# Designing an antibody against an acidic edge of pyridoxamine 5'-phosphate oxidase

How do you grip a surface that mixes negative charge with exposed hydrocarbon? On this bacterial pyridoxamine 5'-phosphate oxidase, a strand and loop beside a helix carry several aspartates around a phenylalanine. Carboxylates need polar partners to replace the water they lose, while an aromatic ring prefers nonpolar company. All structures and binding effects here come from computation, and none has been measured.

Target: MAEDELAKFLGQGPTGAICVVDADGQLLALPVRVVDFDTATIDVAVDGLNGDATQRAEVRACVVADTFTAYRDIRGVILQGKVTWPPAPDEAATLTVSRTLTFSFANA

Starting antibody Fv: VH: EVQLVESGGGLVQPGGSLRLSCAASGFTISDSFIHWVRQSPGKGLEWVARINVRSGATRYADSVKGRFTISADTSKNTAYLQMNSLRAEDTAIYYCSRSSIGYYGYLEYWGQGTLVTVSS VL: DIQMTQSPILLSASVGDRVTITCRASQDISDYVAWYQQRTNGSPRLLIYSSDNLESGVPSRFSGSRSGTDFTLTISSLQPEDEADYYCQQYYSTPLTFGAGTKVEIK

Modelled complex:
Amino acid sequence: MAEDELAKFLGQGPTGAICVVDADGQLLALPVRVVDFDTATIDVAVDGLNGDATQRAEVRACVVADTFTAYRDIRGVILQGKVTWPPAPDEAATLTVSRTLTFSFANA
Amino acid sequence: EVQLVESGGGLVQPGGSLRLSCAASGFTISDSFIHWVRQSPGKGLEWVARINVRSGATRYADSVKGRFTISADTSKNTAYLQMNSLRAEDTAIYYCSRSSIGYYGYLEYWGQGTLVTVSS
Amino acid sequence: DIQMTQSPILLSASVGDRVTITCRASQDISDYVAWYQQRTNGSPRLLIYSSDNLESGVPSRFSGSRSGTDFTLTISSLQPEDEADYYCQQYYSTPLTFGAGTKVEIK
């Protein structure tokens, strides 16, 4: 996916999931919506954060976001990096992106 | 064609408030980042704030956080900068500028600027 | 915040000269640099984006390059209308930051 295609995709406010390892060492996936971005970061609204969001350490995280309009139109991104949790649970989390992968279900 | 027109600048006392407008024509702001950038002899070009018009998300320079608010009204194709608690160091020419969501943050189009003077 | 250190502050050259302006970023910012021209009493005008891509309508005598964290704007043959202030700007992350500027004068 070209750089300008990625920015246009993120600008649509796609939904997906953020994946982290929780305090018990288990994988945790929470729903997200992309709400902002720049070259180095994305901000996501995370559904299901508890009230202690301001107490959480920065952790490695993966955000998957996609759009579904038809099988051939399925496009998405996988963004890997570290998440900084918001000061309050109704604020956005920030992923500092270290790696970007894109996918499409072309030729189906 | 593409045009950005700033207005609302003027003379204001320290501690006062002022609202700047950035009227866009030739494009629809809903697919843009709209930025405010100011220029003064002491500080040169300084980025102030931007809004992702589609999502409403904002970012601010530390020097203006808590005092300035950027907003947009897509029905009027216009962005705004509400400036409160103005200080002498806020004196500058204020430009609005556009970057496409597809290009992150280089500033493709600029307005002509509006002068804000904060002086007693 | 990412600092952009621009040099020289003032450059005096003759028509036809090759002119080079540099900016150094305080960290790795990949290619996310833009260059602007501002003539007296004018607004900034985008010349170069992504460190070396020429904006539409900008004369081909302007070019940009990158070596690591050093970025260069080159005017291959200075023209009278190129007398202006020039600024680099990083857009790797917010806050967006500009170099202090270079005034280019015609001798």

Residues are numbered sequentially along each chain. Antibody residues are marked VH or VL, and all others belong to the target.

At the start, VH Arg50 and VH Arg59 form salt bridges to the aspartates, and VH Phe33, VH Ile101 and VH Tyr104 surround Phe37. The light chain meets Glu3 and the loop from Asp38 to Ala40.

## VH N52Y and VL T94K

Problem: Would VH N52Y with VL T94K disrupt binding?

Solution: Yes, predicted binding drops. VH Asn52 hydrogen-bonds to Asp36, and the VL Thr94 backbone to Asp38. With tyrosine and lysine in their places, no reliable pose emerges. Either longer side chain could crowd the interface, but their effects cannot be separated.

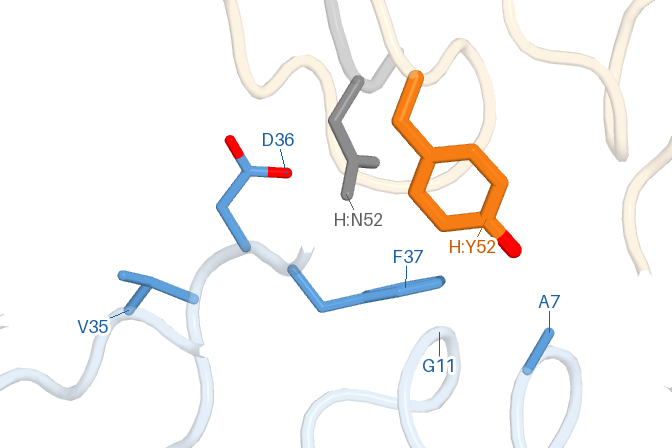
VH N52Y near target Val35, Asp36 and Phe37, with the old side chain gray, the new one orange and target residues blue. Only one of the repeated predictions is pictured each time, with dashes for its possible hydrogen bonds; a bond that most other predictions lack is treated as absent in the text.

## VH N52T

Problem: Does VH N52T leave binding better or worse than in the best design so far?

Solution: Neither; predicted binding is about equal. Threonine keeps the hydrogen bond to Asp36, so one small polar group seems able to replace another. The VL Tyr91 backbone loses its bond to Thr39. Asparagine stays.

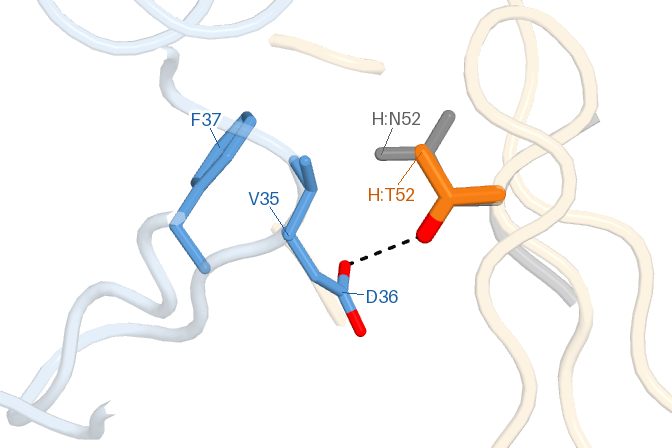
VH N52T beside target Val35, Asp36 and Phe37.

## VH A57E

Problem: Does the antibody bind better with VH A57E?

Solution: No, it is predicted to bind worse. VH Ala57, in CDR-H2, rests against Asp36. Glutamate would bring bulk and a like charge to that carboxylate, which may explain why the variant has no convincing placement.

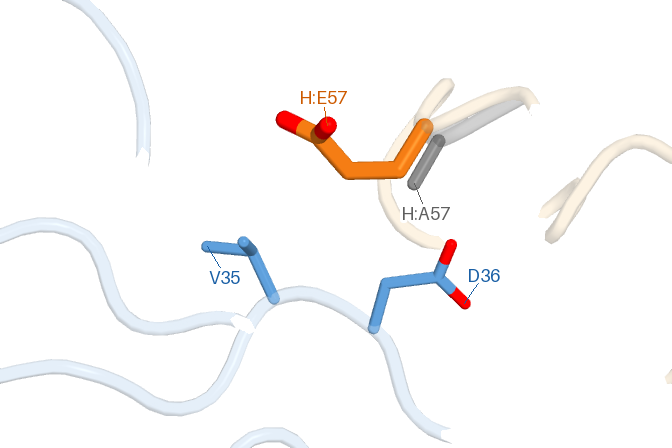
VH A57E beside target Val35 and Asp36.

## VH N52L and VH I101V

Problem: Can I make VH N52L and VH I101V without losing binding?

Solution: Yes, binding is expected to improve. VH Leu52 trades the Asp36 hydrogen bond for packing against Phe37. In CDR-H3, isoleucine had leaned on that ring, whereas the shorter VH Val101 only grazes it, along with Ala7, Lys8 and Gly11. The pair may cover Phe37 more comfortably, though neither substitution can claim the gain alone. Both are carried forward.

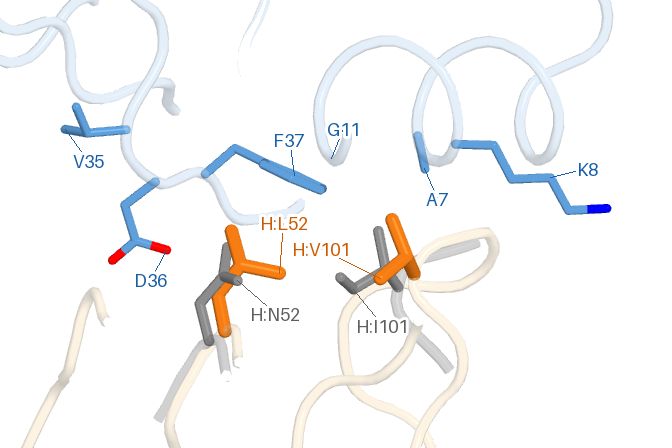
VH N52L and VH I101V with target Ala7, Lys8, Gly11, Asp36 and Phe37.

## VH S55T

Problem: Would VH S55T disrupt binding?

Solution: No, modelled binding looks undisturbed. Like serine, threonine touches Val35 and hydrogen-bonds to its backbone, so the extra methyl adds no evident benefit. Backbone bonds from VL Tyr92 to Ala40 and VL Thr94 to Asp38 disappear. Serine stays.

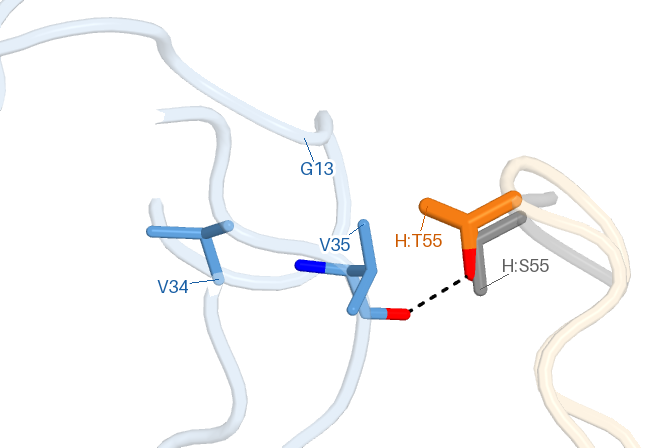
VH S55T near target Gly13, Val34 and Val35.

## VH F33W

Problem: Is binding better or worse with VH F33W?

Solution: Worse, by prediction. Phenylalanine and tryptophan at this CDR-H1 position both lie against Phe37. The larger ring gains no new partner in this design, and the contacts do not explain the decline.

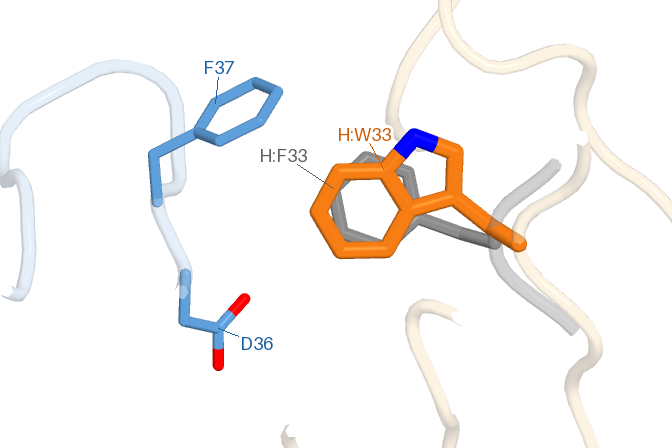
VH F33W beside target Asp36 and Phe37.

## VH L52I and VH S55T

Problem: Does the antibody bind better with VH L52I and VH S55T?

Solution: No, computed binding is about the same. Isoleucine covers Phe37 as leucine does. VH Thr55 now loses the Val35 hydrogen bond and only brushes that residue and the stretch from Gly11 to Gly13, suggesting that the bond is dispensable here. Neither substitution is kept.

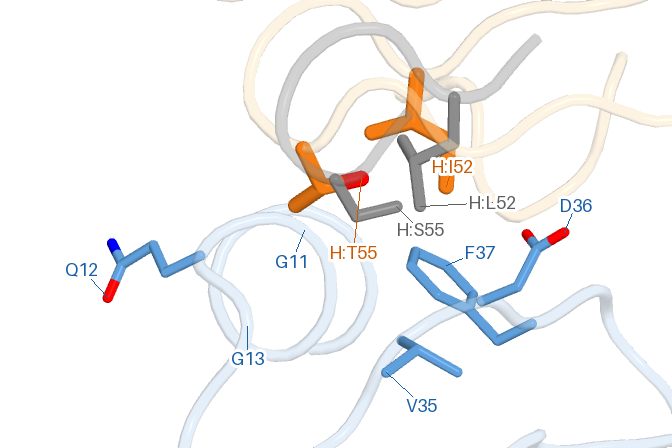
VH L52I and VH S55T with target Gly11, Gln12, Gly13, Val35 and Phe37.

## VH G102L

Problem: Can I introduce VH G102L without losing binding?

Solution: No, predicted binding falls. VH Gly102 skims the helix at Glu3, Asp4, Ala7 and Lys8, and leucine leaves the pose uncertain. There may be no room for a side chain, or CDR-H3 may need a backbone shape that glycine adopts more easily.

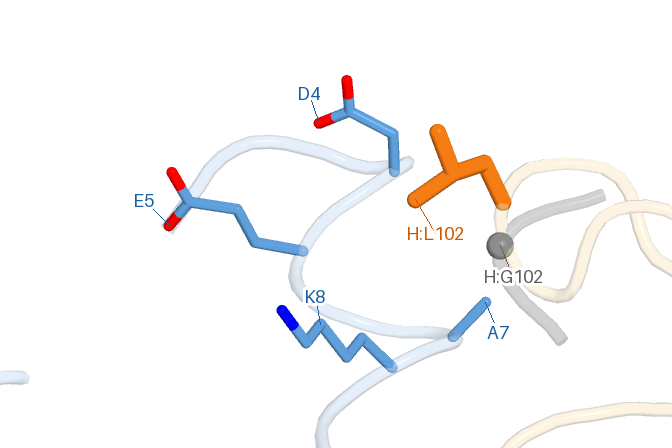
VH G102L facing target Asp4, Glu5, Ala7 and Lys8.

## VH R50Q and VH A57S

Problem: Would VH R50Q with VH A57S disrupt binding?

Solution: Yes, the predicted loss is large, and no dependable pose remains. VH Arg50 forms a salt bridge with Asp36 and a hydrogen bond to the Phe37 backbone. Shorter, neutral glutamine cannot supply the charge. Serine also adds a hydroxyl where VH Ala57 meets Asp36, so both may contribute.

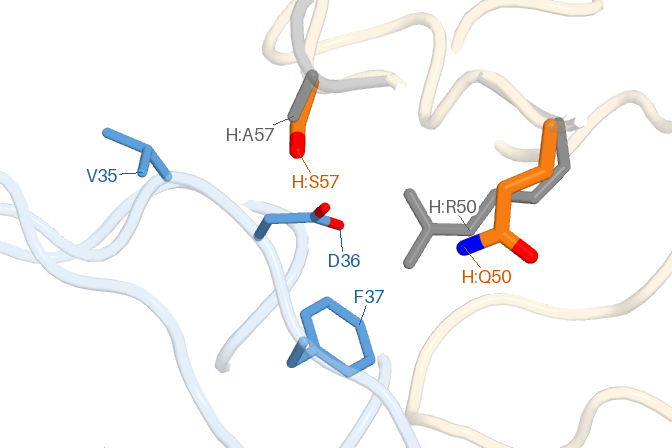
VH R50Q and VH A57S laid onto the earlier design's pose, near target Val35, Asp36 and Phe37.

## VH R50P and VH Y104L

Problem: Do VH R50P and VH Y104L leave binding better or worse?

Solution: Far worse in the prediction, with the complex poorly defined. Proline removes the charge that pairs with Asp36 and could distort its own strand. Leucine replaces the broad ring of VH Tyr104, which spans Glu3, Ala7, Phe37, Asp38 and Thr39. Either change could be costly.

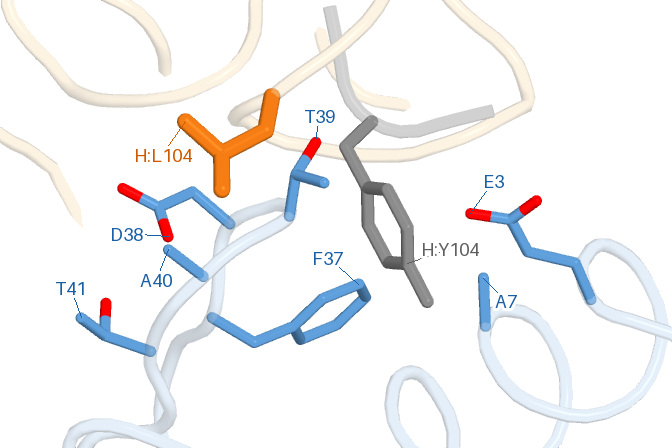
VH Y104L laid onto the earlier design's pose, near target Glu3, Ala7, Phe37, Asp38 and Thr39.

## VH R50N

Problem: Does the antibody bind better with VH R50N?

Solution: No, it is predicted to bind far worse, and no clear pose forms. This variant isolates VH Arg50. Asparagine is polar but lacks the reach and charge that engage Asp36 and the Phe37 backbone. Missing those interactions could account for the glutamine and proline results too.

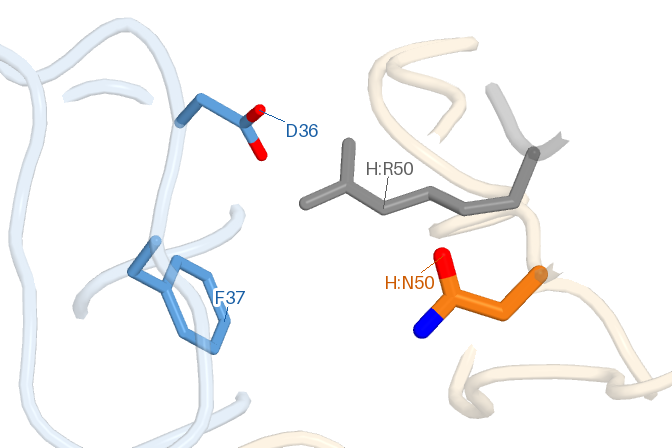
VH R50N beside target Asp36 and Phe37.

## VH R59Y and VH Y104D

Problem: Can I make VH R59Y and VH Y104D without losing binding?

Solution: No, binding is expected to drop sharply, and the model cannot settle on a placement. Tyrosine cannot reproduce the salt bridges from VH Arg59 to Asp36, Asp38 and Asp43. Aspartate replaces the packing ring of VH Tyr104 with negative charge near Glu3 and Asp38. Both look unfavorable, but their shares are unknown.

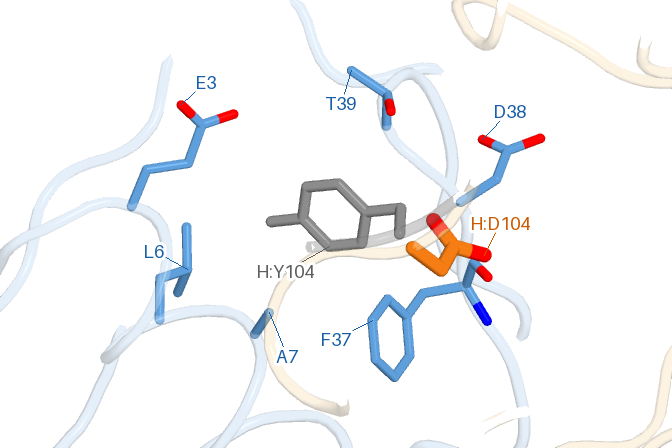
VH Y104D laid onto the earlier design's pose, near target Glu3, Ala7, Phe37, Asp38 and Thr39.

## VL Y92R and VL T94N

Problem: Would VL Y92R with VL T94N disrupt binding?

Solution: No, predicted binding holds steady. In CDR-L3, VL Tyr92 packs against Ala40 and shares a backbone hydrogen bond with it, while arginine bonds to Thr39 instead. VL Asn94 gives up threonine's backbone bond to Asp38 and hardly reaches it, and VL Tyr91 loses its bond to Thr39. Gains and losses may offset each other. Neither substitution is kept.

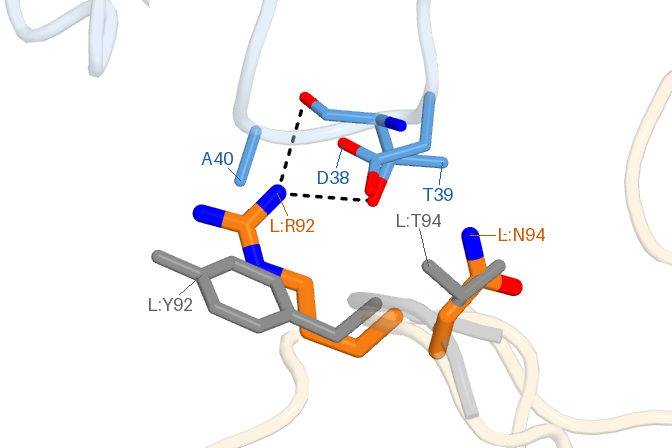
VL Y92R and VL T94N beside target Asp38, Thr39 and Ala40.

## VH A57G

Problem: Is binding better or worse with VH A57G?

Solution: Better, according to the model. Alanine's methyl sits against Asp36, whereas glycine makes only glancing contact with it and Val35. The VH Ser55 backbone gains a hydrogen bond to Arg33, and VH Arg59 now packs against Asp36 and Phe37, though VL Tyr91 and VL Tyr92 lose backbone bonds to Thr39 and Ala40. Removing the methyl probably lets CDR-H2 settle closer, consistent with the poorer glutamate and serine variants. Glycine is carried forward.

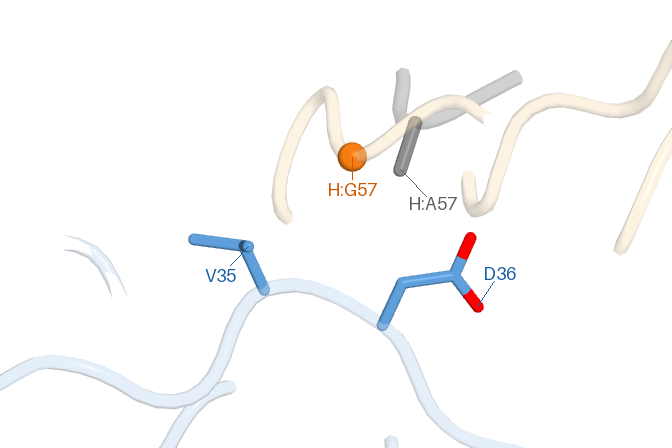
VH A57G beside target Val35 and Asp36.

## VH F33W with VH Gly57 in place

Problem: Does the best design so far bind better with VH F33W?

Solution: Yes, predicted binding improves. Tryptophan keeps phenylalanine's contact with Phe37 and now hydrogen-bonds to Asp36, presumably through its indole NH. VH Leu52 gains packing against Asp36, while VH Val101 loses contact with Lys8. The earlier tryptophan variant differs only in having VH Ala57, so glycine may allow the geometry this bond needs. Tryptophan is kept.

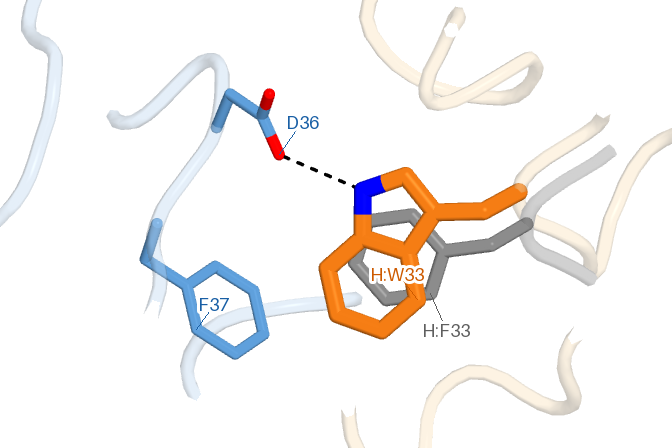
VH F33W beside target Asp36 and Phe37.

## The resulting design

The best design overall carries VH F33W, N52L, A57G and I101V, with VL unchanged. It is predicted to bind far better than the start, and its modelled interface is moderately confident.

Final antibody Fv: VH: EVQLVESGGGLVQPGGSLRLSCAASGFTISDSWIHWVRQSPGKGLEWVARILVRSGGTRYADSVKGRFTISADTSKNTAYLQMNSLRAEDTAIYYCSRSSVGYYGYLEYWGQGTLVTVSS VL: DIQMTQSPILLSASVGDRVTITCRASQDISDYVAWYQQRTNGSPRLLIYSSDNLESGVPSRFSGSRSGTDFTLTISSLQPEDEADYYCQQYYSTPLTFGAGTKVEIK

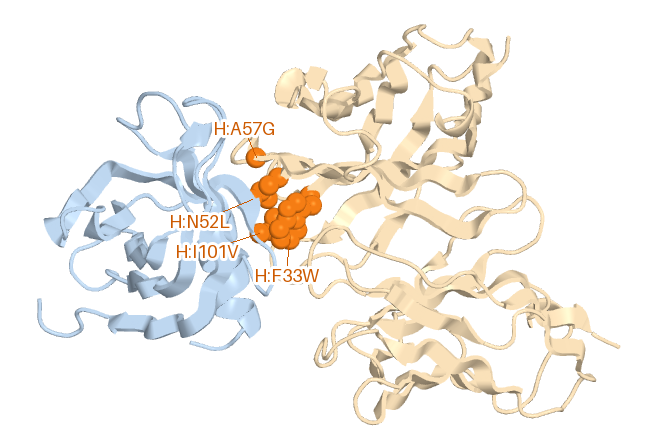
The final complex, with the target pale blue, the antibody pale orange and side chains that differ from the start as orange spheres.

## What this target wants

The predictions favor positive charge at the aspartates. VH Arg50, paired with Asp36, has the clearest support. VH Arg59 reaches Asp36, Asp38 and Asp43, though it is only ever replaced alongside another residue.

Around Phe37 they favor nonpolar cover: leucine or isoleucine at VH 52, paired here with valine at VH 101, and the broad ring of VH Tyr104. Tryptophan at VH 33 serves both Phe37 and Asp36, but helps only in the design with glycine at VH 57. VH 55 accepts serine or threonine, and the CDR-L3 contacts with Asp38 to Ala40 tolerate some rearrangement.

The predictions argue against removing VH Arg50, adding bulk at VH 57 or VH 102, and placing carboxylates against this already acidic surface.